A binder for this site on toxin Y4kP from Thalassospira had to cover a strip of aliphatic and aromatic side chains while accommodating the arginines, lysines and acidic residues around it. Burying nonpolar surface generally favors association, whereas taking water away from a polar group is costly unless that group finds a new partner.

Target sequence: MKIEWHPQAVIELRDIVDYIDHRNRVAAKATYQLISGCVSQLAIHPFMGRDGRVKNTRELIIGGTPYLIAYQIDGSVITVLAVMHAARRWPDDLPV

Starting binder, a helical miniprotein of 63 residues: QIDFSEALELVEKLKDDYDKFGGDIKKASKAIIKFLKSKGASDKEIAKFADIILFFVYLLSDD

Co-folded model of the target and the binder:
């Protein structure tokens, strides 16, 4: 399946990784690679996430981190909608 | 809407190329701007997302 990233998710990924980078660049690089790797796995296993809080979305918890990926499956395309801290409130404006 | 999957692939390509030669932020910045222009990005989109993409290139580089 094809992976697409919503601009909001790209901004959120940068913000998360930038936050970690201020404290530990090695950890920031590892977190980026782990999130990117999880997104790549969605192309192989689109349903590995759980049903999301927002209708017609799914959520994948990124193991070893407090972050999750919110995504949507539409035909042969997976769209990464958001990258966020799992304990935080959902953003009101998921781009669905 | 810009296809940021292609932008992230550019990040990995630029990181590989520039690690071998010590990195060149000016060349990376120019390549990123040229890519975004080719995808029809506005001047505002270029300013915003070029910085994000360059951050990831920098993050992945050896320094």
């Amino acid at each position: 399946m094809k992976i697409e990233w919503h601009p909001q998710a790209v901004i959120e990924l940068r913000d998360i990784v930038d936050y970690i980078d201020h404290r530990n660049r090695v950890a920031a690089k590892a977190t980026y690679q782990l999130i990117s790797g999880c997104v790549s796995q969605l192309a192989i296993h689109p349903f590995m996430g759980r049903d999301g809080r927002v209708k017609n979305t799914r959520e994948l918890i990124i193991g070893g981190t407090p972050y999750l990926i919110a995504y949507q499956i539409d035909g042969s395309v997976i769209t990464v909608l958001a990258v966020m801290h799992a304990a935080r409130r959902w953003p009101d404006d998921l781009p669905v | 809407q810009i296809d940021f999957s292609e932008a992230l692939e550019l990040v990995e390509k630029l990181k590989d190329d520039y690690d071998k030669f010590g990195g060149d932020i000016k060349k990376a910045s120019k390549a990123i701007i040229k890519f975004l222009k080719s995808k029809g990005a506005s001047d505002k989109e270029i300013a915003k997302f070029a910085d994000i993409i360059l951050f990831f290139v920098y993050l992945l580089s050896d320094d």

In the starting model, the binder's first helix lay against the target's Trp5, Pro7 and Val10, while its third helix ran across the target's helical surface from Pro7 to Gln33. All structures and outcomes here came from computational prediction, and none from an assay. Each step edited the current lead, meaning the best design up to that point, and was judged against it.

## Step 1: Leu8Phe

Leu8, in the binder's first helix, rested against target Trp5. The modeled complex suggested that Leu8Phe tightened binding relative to the starting design, and the edit was kept. The phenylalanine still met Trp5 and also reached target Leu13 and Tyr32, probably filling nonpolar space that leucine had left open.

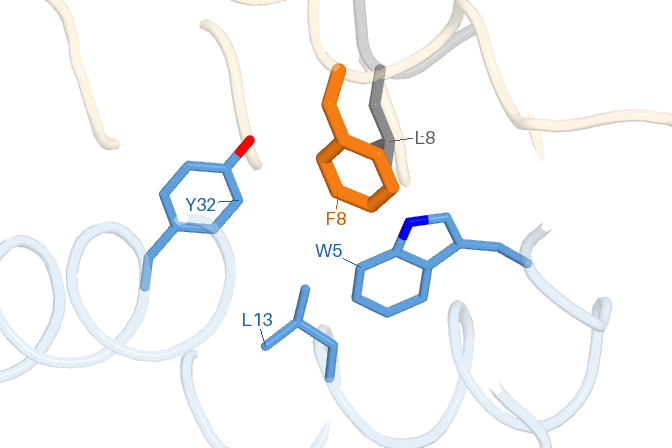
Leu8Phe beside target Trp5, Leu13 and Tyr32, with the old side chain gray, the new one orange and target residues blue. Only one of the repeated predictions is pictured each time, with dashes for its possible hydrogen bonds; some don't hold up in repeat predictions, and the text doesn't count them.

## Step 2: Asp3Asn

Asp3, in the binder's opening loop, formed a salt bridge with target Lys2 but also sat near target Glu4. With Asp3Asn, the binder was expected to bind more tightly, and this became the current lead. Asn3 only grazed Lys2, and binder Ser61 gained a backbone hydrogen bond to target Arg25. Relief of the repulsion from Glu4 may have outweighed the lost salt bridge.

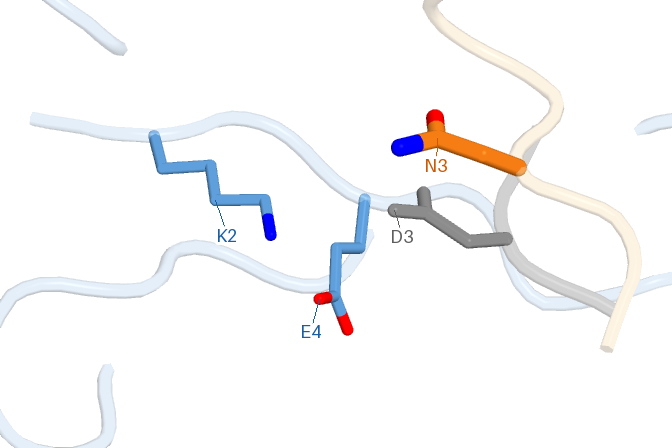
Asp3Asn with target Lys2 and Glu4.

## Step 3: Phe49Met/Phe55Ser

Two edits were made to the binder's third helix, where Phe49 covered target Pro7, Val10 and Ile11, and Phe55 lay on target Arg14, Val17 and Asp18. The predicted outcome for binding was a large decline, and both were discarded. Met49 found no lasting contact, and Ser55 scarcely reached Arg14. Losing two broad packing surfaces was the likely cause, though their shares could not be separated.

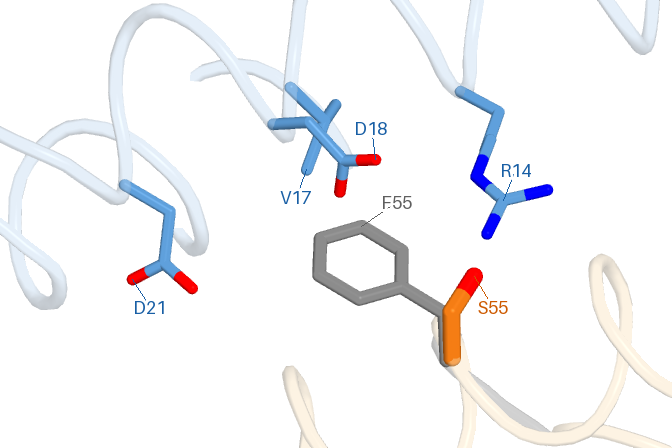
Phe55Ser with target Arg14, Val17, Asp18 and Asp21.

## Step 4: Phe4Met/Glu12Leu

In the binder's first helix, Phe4 touched target Trp5, Pro7 and Val10, while Glu12 had no consistent partner on the target. The computed effect of Phe4Met/Glu12Leu on binding was strongly negative, so the current lead stood. Met4 kept Pro7 and Val10 but lost Trp5, and Leu12 stayed out of contact. The missing aromatic contact may have mattered, although Glu12Leu could also have contributed.

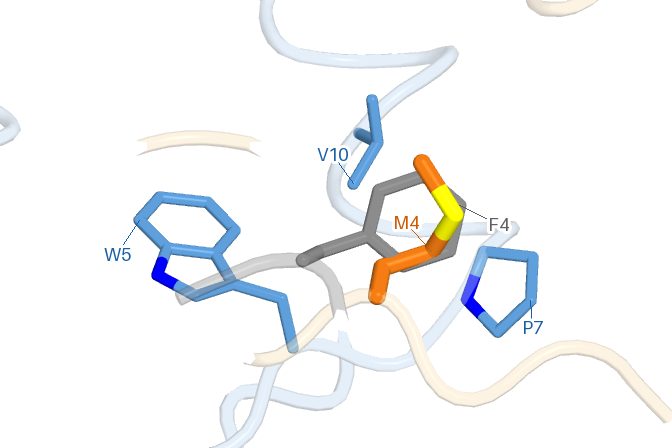
Phe4Met with target Trp5, Pro7 and Val10.

## Step 5: Leu60Asp

Leu60, late in the binder's third helix, nestled against target Lys29, Tyr32 and Gln33 and made a backbone hydrogen bond to Lys29. As a result of Leu60Asp, much predicted affinity was lost, and leucine stayed. Asp60 still touched Tyr32 and hydrogen-bonded to Gln33, but it lost Lys29, as did binder Asp62. The new bond apparently could not repay the cost of putting a carboxylate in a packed position.

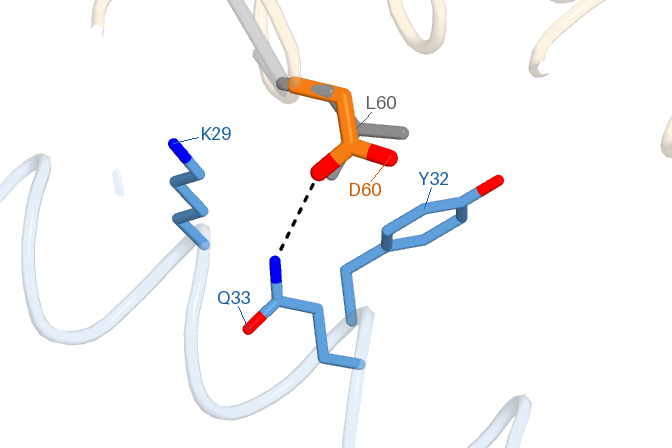
Leu60Asp with target Lys29, Tyr32 and Gln33.

## Step 6: Ser5Tyr/Leu59Gln

Ser5, in the binder's first helix, hydrogen-bonded to the backbone of target Ile3, and Leu59, in the third, sat among target Val17, Ala28, Lys29 and Tyr32. Ser5Tyr/Leu59Gln sent modeled binding far below that of the current lead and was dropped. The binder could no longer be placed reliably, so no new contacts could be read. Crowding at the target strand and polarity in a nonpolar patch were both plausible causes.

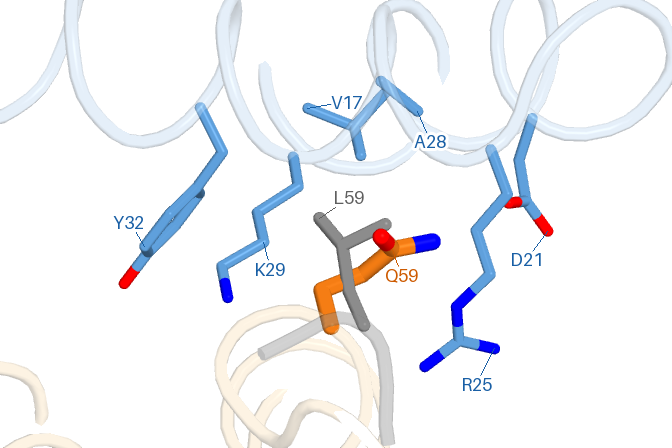
Leu59Gln with target Val17, Asp21, Arg25, Ala28, Lys29 and Tyr32.

## Step 7: Phe8Trp/Phe56Lys

Binder Phe8 and Phe56 converged on target Leu13 and Tyr32 from the first and third helices, with Phe8 also touching target Trp5 and Phe56 target Arg14. The model suggested that Phe8Trp/Phe56Lys greatly loosened binding, and the pair was set aside. No trustworthy arrangement of the complex emerged. Lysine may have been repelled by Arg14, or tryptophan may have been too bulky.

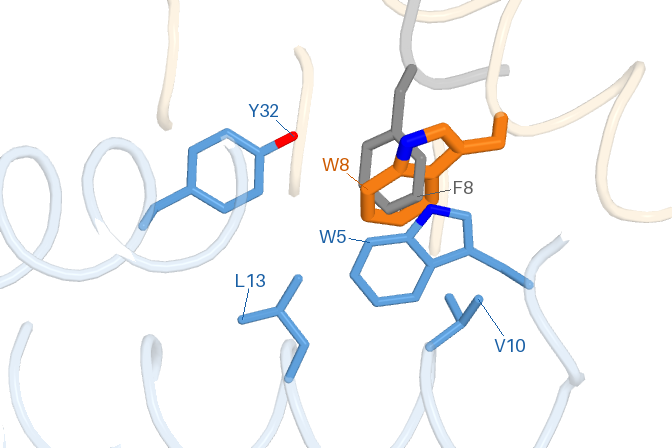
Phe8Trp with target Trp5, Val10, Leu13 and Tyr32.

## Step 8: Phe8Leu/Phe49Tyr

Binder Phe8 spanned target Trp5, Leu13 and Tyr32, and Phe49 covered target Pro7, Val10 and Ile11. With Phe8Leu/Phe49Tyr, the binder was expected to bind much less tightly, so both phenylalanines remained. Leu8 reached only Trp5, and Tyr49 merely brushed Pro7. Undoing step 1 probably explained some of the loss, and the tyrosine hydroxyl may have suited its nonpolar surroundings poorly.

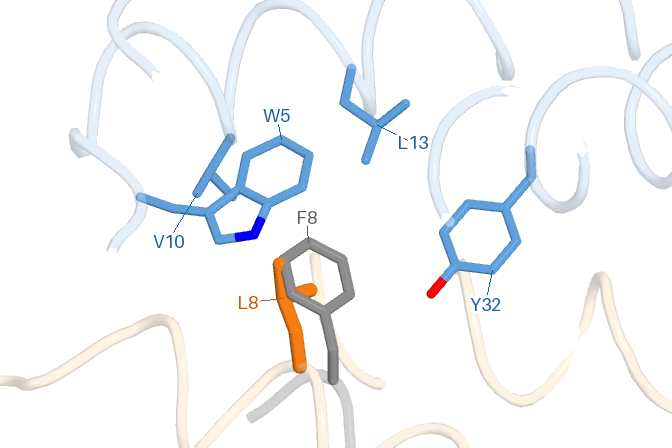
Phe8Leu with target Trp5, Val10, Leu13 and Tyr32.

## Step 9: Lys48Leu/Asp62Ser

These edits fell in the binder's third helix, where Lys48 leaned on target Ile11 and Asp62 formed a salt bridge with target Lys29. The predicted outcome for binding was an improvement, and both were carried forward. Leu48 kept the Ile11 contact, while Ser62 gave up the salt bridge and only skimmed target Arg25. Leucine was plausibly a better neighbor for isoleucine, but the contacts did not clearly explain the gain, and neither edit was tested alone.

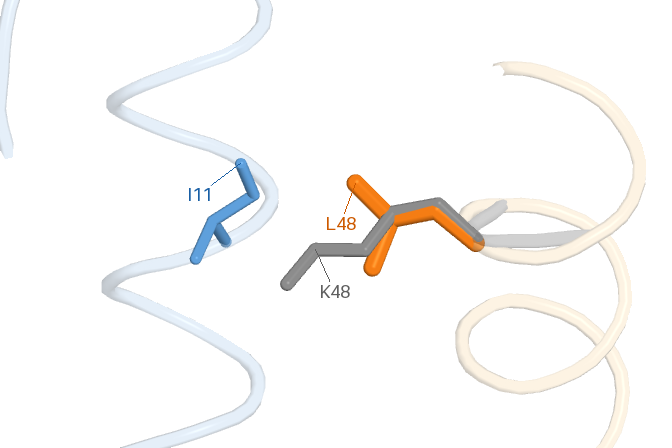
Lys48Leu with target Ile11.

## Step 10: Phe4Tyr/Phe55Tyr

Binder Phe4 met target Trp5, Pro7 and Val10, and Phe55 met target Arg14, Val17 and Asp18. The computed effect of adding a hydroxyl to each ring was strongly negative for binding, and the current lead held. Tyr4 lost Trp5, whereas Tyr55 kept its packing and hydrogen-bonded to target Asp21. That made position 4 the likelier source of trouble, although the pair alone could not establish it.

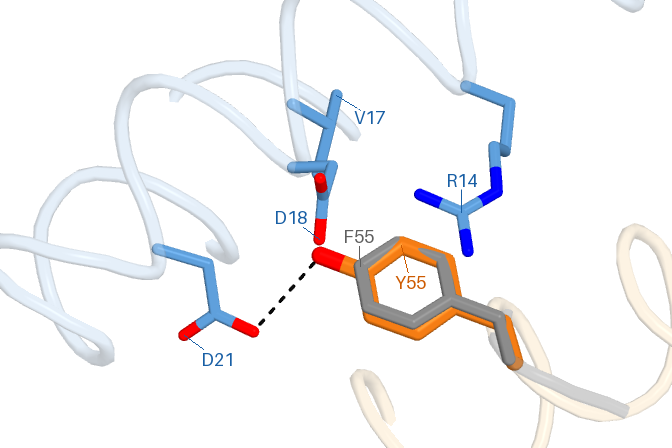
Phe55Tyr with target Arg14, Val17, Asp18 and Asp21.

## Step 11: Phe4Tyr/Lys34Asp

Binder Phe4, on target Trp5, Pro7 and Val10, was edited along with Lys34, a second-helix residue with no regular target contact. As a result of Phe4Tyr/Lys34Asp, predicted affinity fell sharply, and neither edit was kept. Tyr4 again lost Trp5, while Asp34 remained unengaged. The repetition pointed toward the tyrosine, without excluding an effect of the charge reversal.

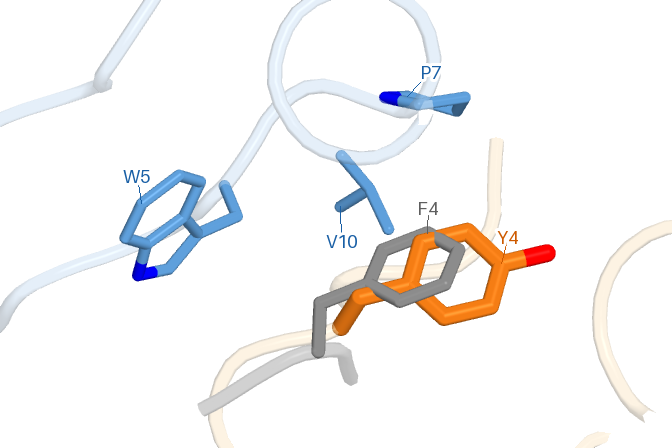
Phe4Tyr with target Trp5, Pro7 and Val10.

## Step 12: Phe4Tyr

Here only binder Phe4 changed, from the same seat on target Trp5, Pro7 and Val10. Phe4Tyr left modeled binding far below that of the current lead and was discarded. Tyr4 retained Pro7 and Val10 but not Trp5, and this edit alone sufficed to account for the two preceding declines. Methionine had lost the same contact, suggesting that phenylalanine fitted against Trp5 particularly well.

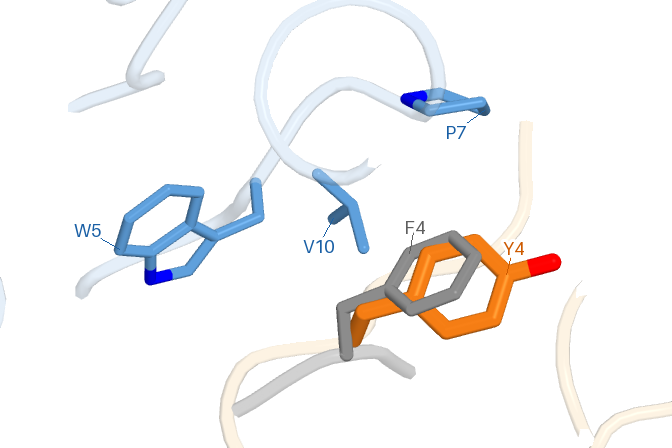
Phe4Tyr beside target Trp5, Pro7 and Val10.

## Step 13: Phe55Tyr

Binder Phe55 lay across target Arg14, Val17 and Asp18. The modeled complex suggested that Phe55Tyr left binding about unchanged, and the current lead kept phenylalanine. Tyr55 preserved the packing and added a hydrogen bond to target Asp21. That bond probably did little more than replace bonds both groups could make with water.

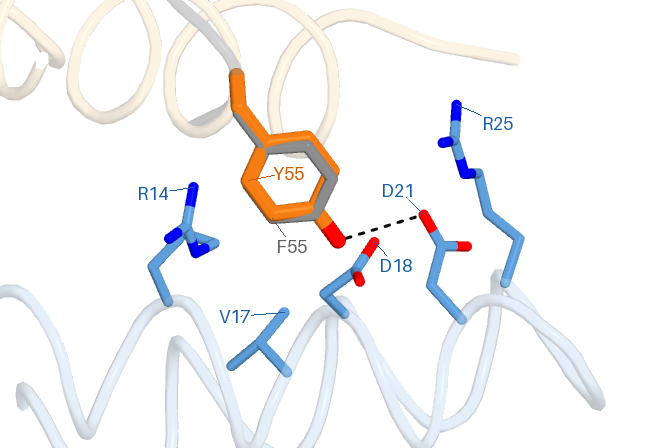
Phe55Tyr with target Arg14, Val17, Asp18, Asp21 and Arg25.

## Step 14: Phe49Glu

Binder Phe49 covered the nonpolar cluster of target Pro7, Val10 and Ile11. With Phe49Glu, the binder was expected to bind far less tightly, and the edit was dropped. Glu49 made no stable contact, and binder Leu48 and Ile52 both lost Ile11. The cluster offered a carboxylate no partner, and since methionine and tyrosine had also disengaged, it seemed to favor a wholly nonpolar ring.

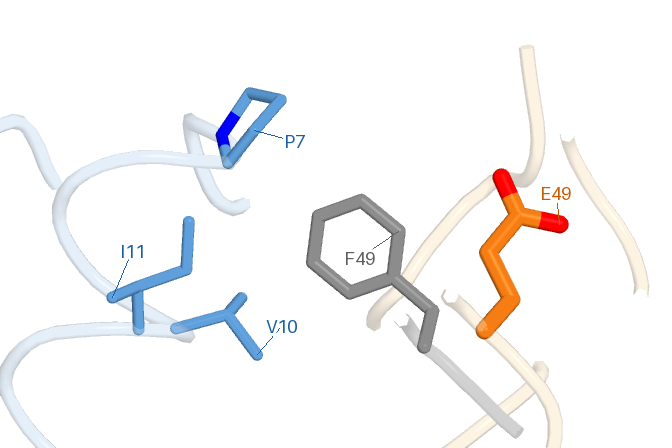
Phe49Glu with target Pro7, Val10 and Ile11.

## Step 15: Phe56Leu

Leucine replaced binder Phe56, which pressed against target Leu13, Arg14 and Tyr32. The predicted outcome for binding was a steep decline, so phenylalanine stayed. Leu56 reached only Tyr32, and binder Phe4, Phe8 and Leu59 lost target Pro7, Tyr32 and Val17, respectively. Being hydrophobic was apparently insufficient, as the ring's reach may have helped seat the wider interface.

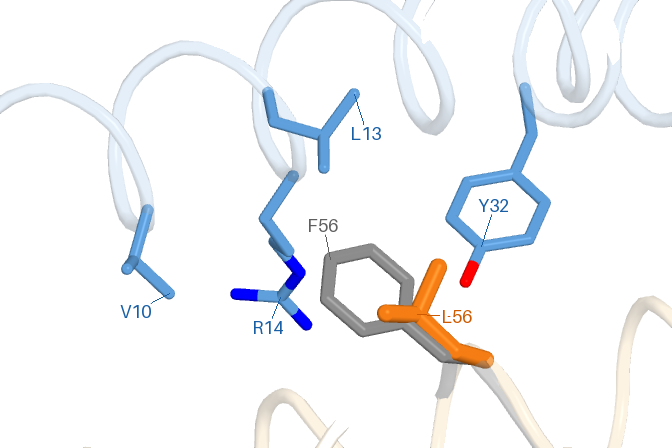
Phe56Leu with target Val10, Leu13, Arg14 and Tyr32.

## Step 16: Val11Gln

Val11, in the binder's first helix, made only glancing contact with target Tyr32. The computed effect of Val11Gln on binding was strongly negative, and valine was retained. Gln11 hydrogen-bonded to Tyr32, but binder Phe8 lost its packing there, and binder Leu59 and Leu60 lost theirs on target Val17 and Lys29. The longer, polar side chain probably disturbed contacts worth more than its new bond.

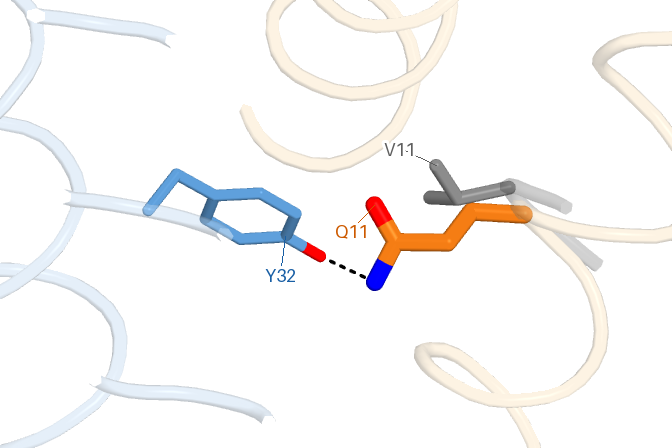
Val11Gln with target Tyr32.

## Step 17: Phe55Tyr/Asp63Asn

Binder Phe55 rested on target Arg14, Val17 and Asp18, and the binder's terminal Asp63 formed a salt bridge with target Lys29. As a result of Phe55Tyr/Asp63Asn, predicted affinity was reduced, and the current lead stood. Tyr55 bonded to target Asp21 but slipped off Asp18, while Asn63 hardly met Lys29. Because Phe55Tyr alone had been neutral, the lost salt bridge was the likelier cause.

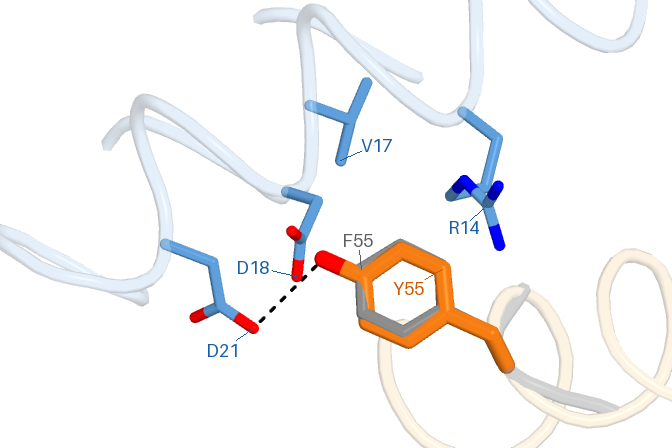
Phe55Tyr beside target Arg14, Val17, Asp18 and Asp21.

## Step 18: Leu59Gln/Leu60Met

Binder Leu59 contacted target Val17, Ala28, Lys29 and Tyr32, and Leu60 contacted target Lys29, Tyr32 and Gln33. Leu59Gln/Leu60Met brought modeled binding down from the current lead and was not adopted. Gln59 hydrogen-bonded to target Asp21 but packed only against Val17, while Met60 kept the backbone bond to Lys29 without packing on it. Thinner nonpolar coverage probably explained the decline, though it could not be assigned to either edit.

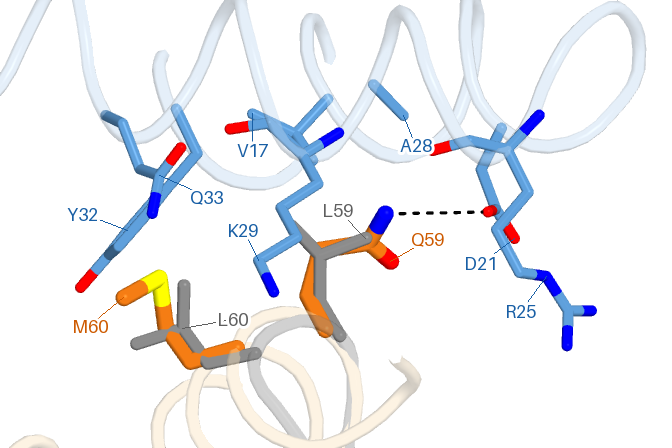
Leu59Gln/Leu60Met with target Val17, Asp21, Arg25, Ala28, Lys29, Tyr32 and Gln33.

## Step 19: Val11Ala/Leu60Lys

Binder Val11 lightly touched target Tyr32, and Leu60 fitted against target Lys29, Tyr32 and Gln33. The model suggested that Val11Ala/Leu60Lys greatly loosened binding, and the pair was discarded. The binder's placement was too uncertain to describe contacts. Lysine may have been repelled by Lys29, and alanine may have left a gap.

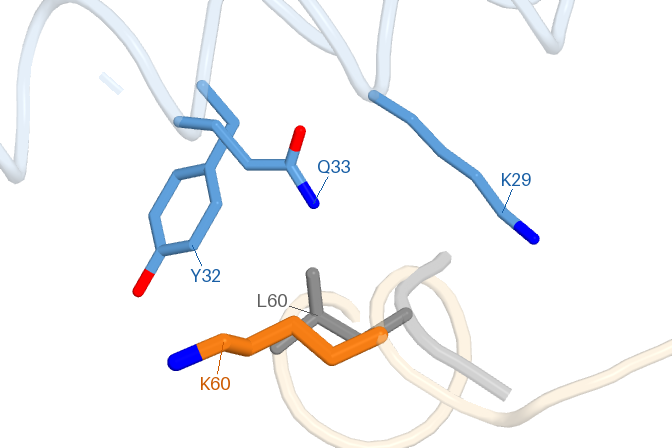
Leu60Lys with target Lys29, Tyr32 and Gln33.

## What the predictions favored

The best design was the one reached in step 9, carrying Asp3Asn/Leu8Phe/Lys48Leu/Asp62Ser. It was predicted to bind far better than the starting binder, with a confidently modeled interface.

Final sequence: QINFSEAFELVEKLKDDYDKFGGDIKKASKAIIKFLKSKGASDKEIALFADIILFFVYLLSSD

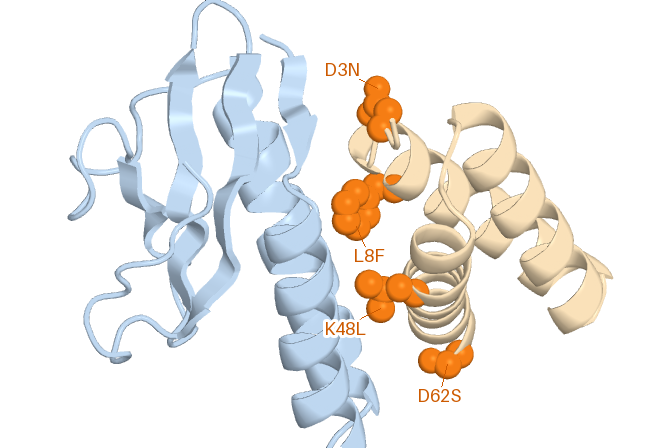
The whole final complex, with the target pale blue, the binder pale orange and the side chains that differ from the start as orange spheres.

The predictions favored a closely fitted nonpolar core, with phenylalanine at binder positions 4, 8, 49 and 56. Phe4 and Phe49 together covered target Trp5, Pro7, Val10 and Ile11, while Phe8 and Phe56 converged on target Leu13 and Tyr32. Binder position 55 accepted either phenylalanine or tyrosine. Leucines at binder positions 59 and 60 suited the surface around target Lys29 and Tyr32, although position 59 was only ever edited in pairs.

At the rim, the models favored neutral Asn3 near target Glu4 and, less directly, acidic Asp63 near target Lys29. Binder Leu48 and Ser62 helped as a pair, and binder Ser5 and Tyr58 retained hydrogen bonds to the target's Ile3 backbone and to its Arg25.

The predictions argued against charge at binder positions 49 and 60, a smaller side chain at 56, a ring hydroxyl at 4 and glutamine at 11. Above all, they disfavored trading nonpolar packing for a new side-chain hydrogen bond.